Substitutions in a minibinder against an ABC transporter ATP-binding protein

The target was an ABC transporter ATP-binding protein, possibly one domain of it.

Target sequence: MDEKEIYEICQSVDAFIADYLAESIIKGTSYDLMEAHHGILPISRNCFYRRRRIVQRIIKQRLGRIEEEKNGQLRMVW

Starting minibinder: NSEFEELFRELEDLFLHYRQVRRRYPGYSPERLEAQMREIIRDFGIEGLSEEDIREIFEEMIETLAREELPEHEQLAIFRAALRRVAARAQ

Modelled complex:
């Protein structure tokens, strides 16, 4: 899954903070480090991680769906 | 009880965070604050809090934050008192 897809998922979850969500997912940057780098974020720490968990769940579901489609298509052809 | 104490610490952290965010992001909507507050309350799952209690907490947040002449510690003390009133009714 590329960075463009990750950003699109982040935007679907919360467009207001999508750039911060994407940075954290892609680079592993913590909320506290992002605040040190960017200044105060327009979301609380706890609410940020709630949204990040939603993004991670969507990513996991899409990766699992892609595997099912590949396996299902292979079974149908084979 | 300890669930209320943990919830109240998170609501206090949200309160203090919004106090700072307002100044940097003057267009930051109260609706975003309310949504975050309701998410926190929902995550704790405390059945003793009515919709009216939740509205009262949010109204106290906004009204207390609007008193910009008050220093942070006085604003927080007022908000804490409101949280304790709600907790007393919920028990």
């Amino acid at each position: 899954m590329d960075e463009k897809e990750i950003y699109e998922i982040c935007q679907s979850v919360d467009a207001f903070i999508a750039d911060y969500l994407a940075e954290s997912i892609i680079k592993g940057t913590s909320y506290d480090l992002m605040e040190a780098h960017h200044g105060i974020l327009p979301i609380s720490r706890n609410c940020f991680y709630r949204r990040r968990r939603i993004v991670q769940r969507i990513i996991k579901q899409r990766l699992g769906r892609i595997e099912e489609e590949k396996n299902g298509q292979l079974r149908m052809v084979w | 009880n300890s669930e209320f104490e943990e919830l109240f610490r998170e609501l206090e952290d949200l309160f203090l965070h919004y106090r700072q965010v307002r100044r940097r992001y003057p267009g930051y909507s109260p609706e975003r604050l309310e949504a975050q507050m309701r998410e926190i309350i929902r995550d704790f799952g405390i059945e003793g809090l009515s919709e009216e209690d939740i509205r009262e907490i949010f109204e106290e947040m906004i009204e207390t934050l609007a008193r910009e002449e008050l220093p942070e510690h006085e604003q927080l003390a007022i908000f804490r008192a409101a949280l304790r009133r709600v907790a007393a009714r919920a028990q």

The structures and binding outcomes described here were all predicted by computation, and none was measured.

1. I40T, in the binder's second helix, strengthened predicted binding, and the variant became the parent. Isoleucine had rested against target Cys47, whereas threonine lay against target Arg50 and hydrogen-bonded to it. A small hydroxyl-bearing side chain probably suited that charged neighbour better than a hydrocarbon did.

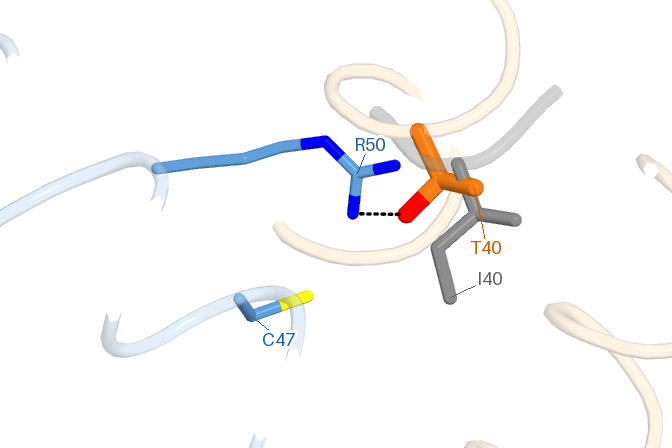
I40T near target Cys47 and Arg50, with the old side chain gray, the new one orange and target residues blue. Only one of the repeated predictions is pictured each time, with dashes for its possible hydrogen bonds; the text follows the consensus of the predictions, so the two can differ.

2. Y28F, in the loop between the binder's first two helices, scored below the parent and was dropped. Tyrosine had leaned on target Phe16 and Pro42, but phenylalanine only grazed Phe16. The hydroxyl may have helped position the ring, although it made no evident hydrogen bond to the target.

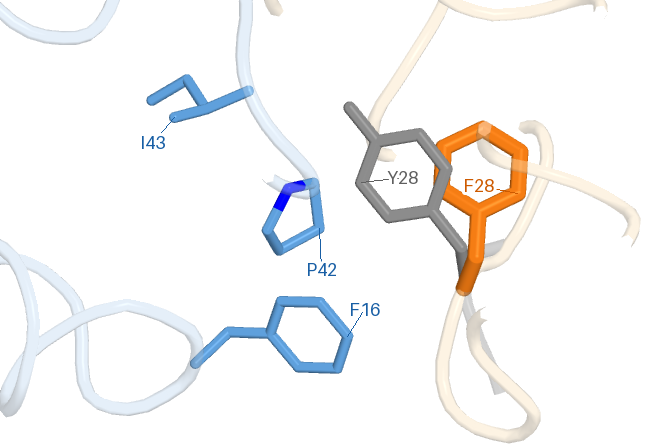
Y28F beside target Phe16, Pro42 and Ile43.

3. With H17D, in the first helix, predicted binding was far weaker, and the parent stayed. Histidine had hydrogen-bonded to the backbone of target Leu41 and Ile43 while nestling against the surrounding loop. The variant could not be placed reliably on the target. Aspartate is shorter and cannot normally donate a hydrogen bond, which may explain the loss.

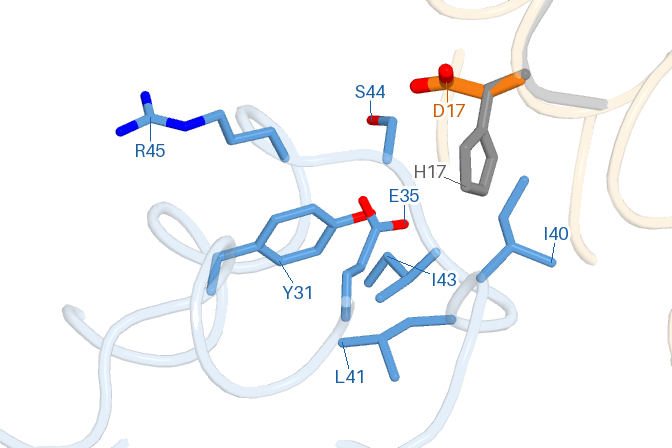
H17D laid onto the parent's pose, near target Leu41, Ile43 and Ser44.

4. E10D weakened predicted binding and was not kept. The shorter acid, on the first helix, retained the salt bridge to target Arg50 and turned a contact with target Asn46 into a hydrogen bond. However, binder Thr40 lost its hydrogen bond to Arg50, so the arrangement around that arginine may have suffered.

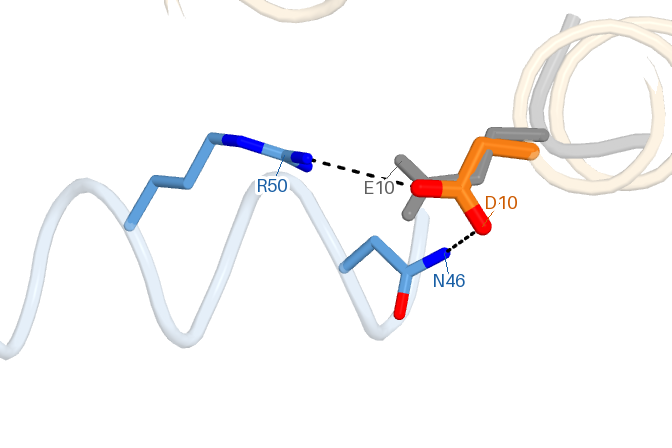
E10D with target Asn46 and Arg50.

5. L14S scored far below the parent and was discarded. This first-helix leucine had only brushed target Ser44 and Cys47, and serine still brushed Ser44, so the contacts hardly explain the drop. Leucine favors helices and hydrophobic cores, and it may have supported the binder's own fold.

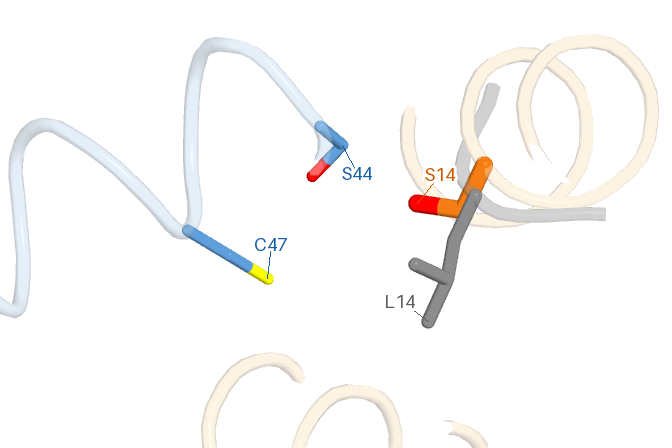
L14S near target Ser44 and Cys47.

6. Predicted binding was weaker with Q20E, so the first helix kept its glutamine. Both side chains lay against target Ile40, leaving no change in contacts to account for the result. Placing a charge beside that hydrophobic residue may have been costly.

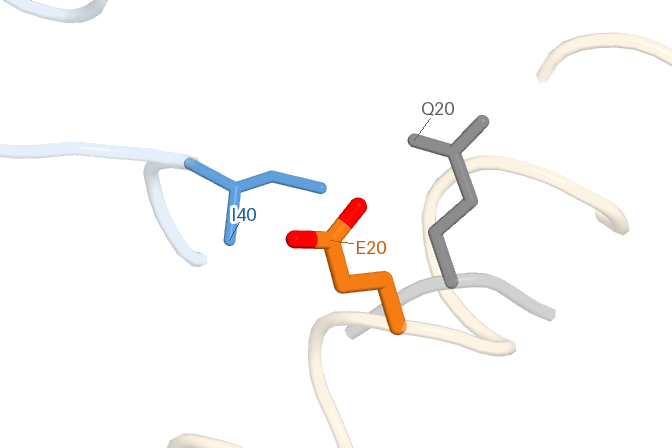
Q20E next to target Ile40.

7. R32Y, in the second helix, scored above the parent and was carried forward. Arginine had formed a salt bridge with target Asp14 and touched target Phe16, but it also sat near the like charge of target Arg51. Tyrosine hydrogen-bonded to Asp14 and settled against both Asp14 and Phe16. It plausibly relieved the repulsion while offering a polar tip to the acid and a ring to the aromatic.

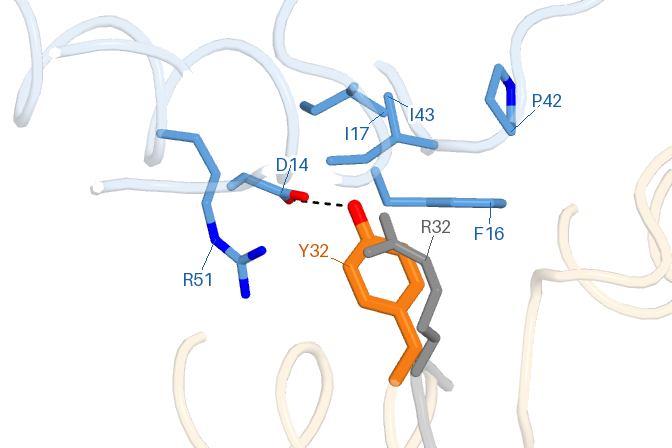
R32Y among target Asp14, Phe16 and Arg51.

8. Together, H17N and Y28K made predicted binding far weaker, and the pair was rejected. Asparagine preserved the backbone hydrogen bonds to target Leu41 and Ile43 but lost contact with target Ile40 and Pro42. Lysine still touched target Phe16 and replaced the tyrosine's packing against Pro42 with a hydrogen bond to its backbone. Binder Arg24, Tyr25 and Glu39 also lost contacts. Thinner packing was a likely cause, though this step could not separate the substitutions.

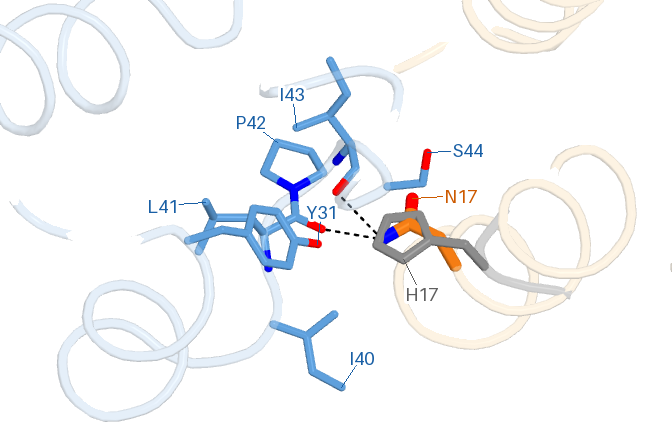
H17N beside target Ile40, Leu41, Pro42 and Ile43.

9. R42E gave stronger predicted binding and a new parent. The second-helix arginine had made no consistent contact with the target, whereas glutamate formed a salt bridge with target Arg50, suggesting a gain from complementary charge. The interface also rearranged: binder Gln36 reached target Ile43 and the Ser44 backbone, while binder Glu10 gave up its own bridge to Arg50.

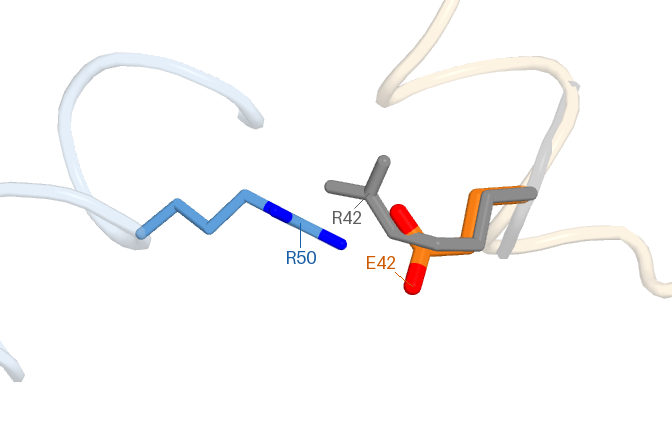
R42E and target Arg50, with the old binder laid onto the new pose.

10. The combination of E10Q and H17N scored above the parent, and both were kept. Binder Glu10 had been left without a regular partner, and glutamine only skimmed target Asn46. In this parent, histidine had hydrogen-bonded to the backbone of target Leu41; asparagine bonded to that of Ile43 as well. It lost contact with target Pro42, which binder Val21 picked up. Better backbone pairing or removal of an unpaired charge could have helped, but neither was isolated. The result hinted that Y28K had been the trouble in step 8, although the parents differed.

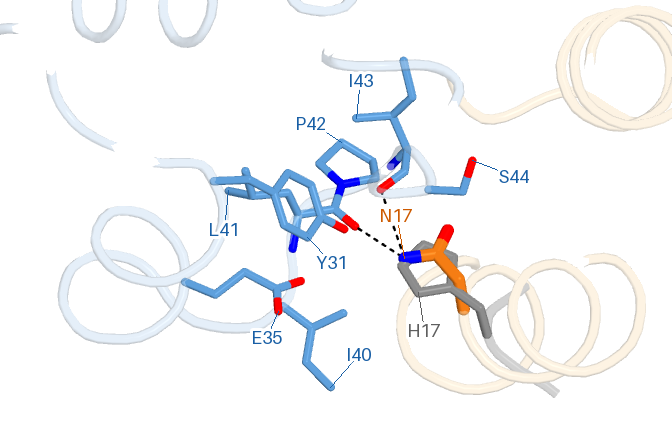
H17N with target Leu41, Pro42, Ile43 and Ser44.

11. Y28M left predicted binding far weaker and was set aside. Methionine reached target Phe16 and Pro42 just as tyrosine had, though binder Gln36 lost a hydrogen bond to target Ser44. Taken with step 2, this suggested that the loop position needed both the rigid ring and its hydroxyl.

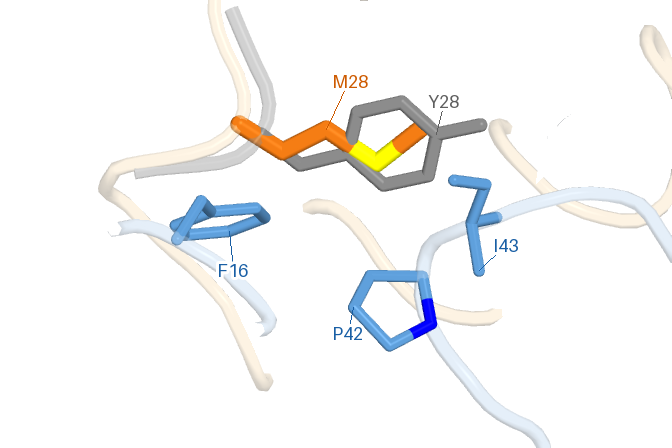
Y28M near target Phe16, Pro42 and Ile43.

12. Q10Y scored about level with the parent, which was retained. Tyrosine made fuller contact with target Asn46 than glutamine had, but extra bulk against this polar residue apparently added little.

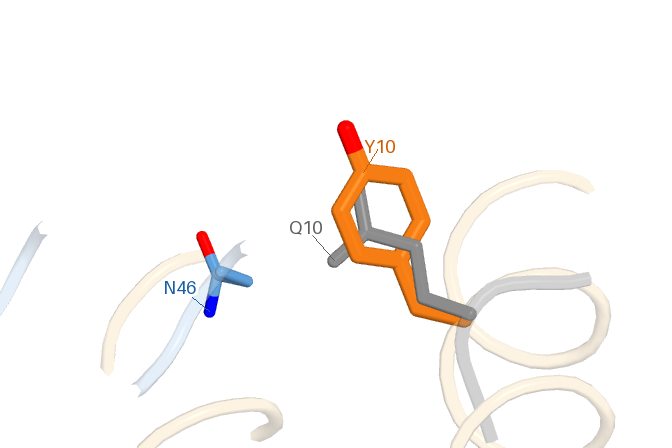
Q10Y beside target Asn46.

13. N17Y with D43S fell far below the parent, and neither was adopted. Tyrosine maintained the backbone hydrogen bonds to target Leu41 and Ile43 and added a bond to target Tyr31. On the second helix, aspartate had hydrogen-bonded to target Asn46 and formed a salt bridge with target Arg50, while serine scarcely reached either. Binder Glu42 lost its bridge too, so leaving Arg50 without these acids was a plausible cause.

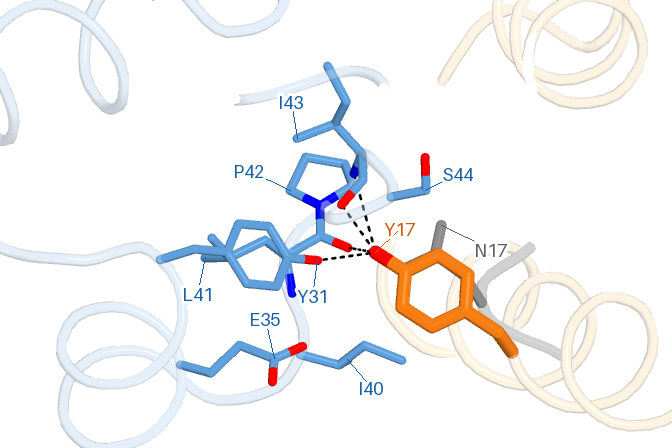
N17Y among target Tyr31, Ile40, Leu41 and Ile43.

14. Predicted binding was far weaker after Y32I, and the parent stood. Isoleucine still met target Phe16 but lost all contact with target Asp14, and binder Gln36 no longer hydrogen-bonded to target Ser44. Hydrophobic contact alone seemed insufficient here.

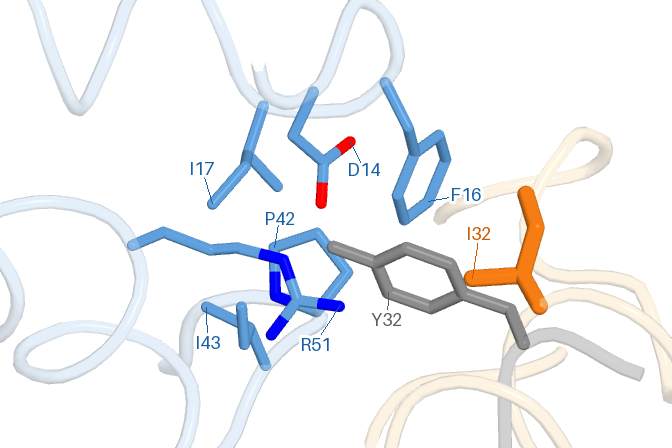
Y32I with target Asp14 and Phe16.

15. Y32R, a return to the starting residue, scored far below the parent and was dropped. Arginine recovered the salt bridge to target Asp14 and still touched target Phe16, but binder Gln36 lost its hold on target Ile43 and Ser44. Both replacements for binder Tyr32 thus disturbed Gln36, a helical turn away, suggesting that the ring helped seat that part of the helix.

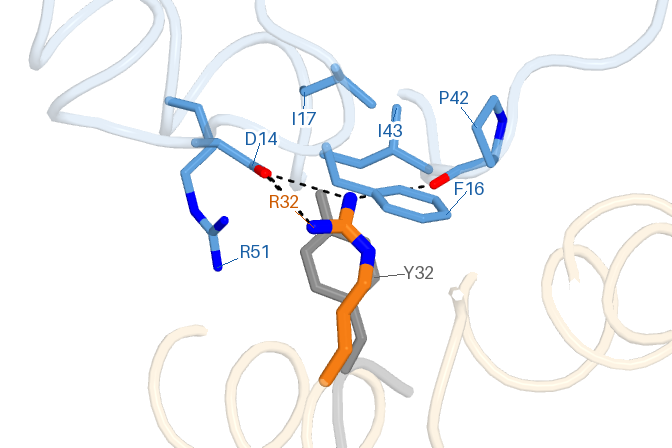
Y32R near target Asp14, Phe16 and Ile43.

16. N17Y alone weakened predicted binding and was not carried forward. Tyrosine kept the asparagine's backbone hydrogen bonds and gained contacts with target Ile40 and Ser44. Yet binder Gln36 lost a hydrogen bond to Ser44, and binder Glu42 lost its bridge to target Arg50, as in step 13. The bulky ring may have shifted the second helix relative to the target. Since step 13 had the same parent and a larger drop, D43S appeared to add a penalty, at least alongside N17Y.

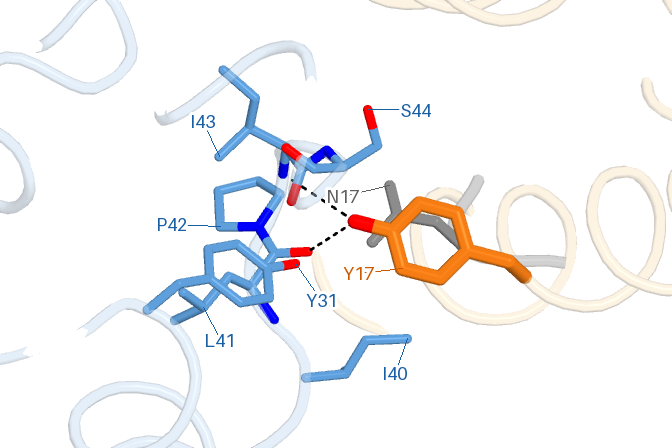
N17Y beside target Ile40, Leu41, Ile43 and Ser44.

The best design came from step 10 and carried E10Q, H17N, R32Y, I40T and R42E. It scored far above the starting design, and its interface was predicted with confidence.

Final sequence: NSEFEELFRQLEDLFLNYRQVRRRYPGYSPEYLEAQMRETIEDFGIEGLSEEDIREIFEEMIETLAREELPEHEQLAIFRAALRRVAARAQ

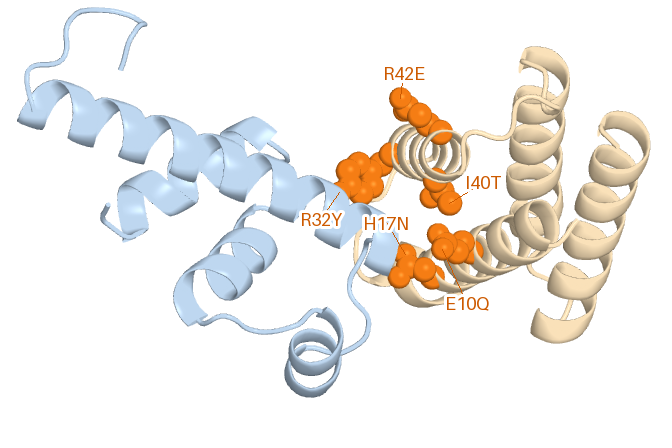
The final complex, with the target pale blue, the binder pale orange and side chains that differ from the start as orange spheres.

Overall, the predictions favored a binder that gripped the target loop from Ile40 to Ser44. Binder position 17 called for a compact, neutral side chain able to hydrogen-bond to that backbone, such as asparagine or histidine, with binder Gln20, Val21 and Gln36 contacting the same loop. Around target Phe16 and Pro42, tyrosine was preferred at binder positions 28 and 32, the latter also bonding to target Asp14; binder Tyr25 shared this patch but was never varied. Target Arg50 and Arg51 were matched by the binder's acidic Glu39, Glu42 and Asp43. Threonine was favored over isoleucine at binder position 40, although its early contact did not persist.

On the binder, the predictions argued against aspartate or tyrosine at 17, an acid at 20, serine at 14 and probably at 43, and the tested replacements for Tyr28 and Tyr32. New local contacts did not pay when Gln36 lost hydrogen bonding to target Ser44 along the way.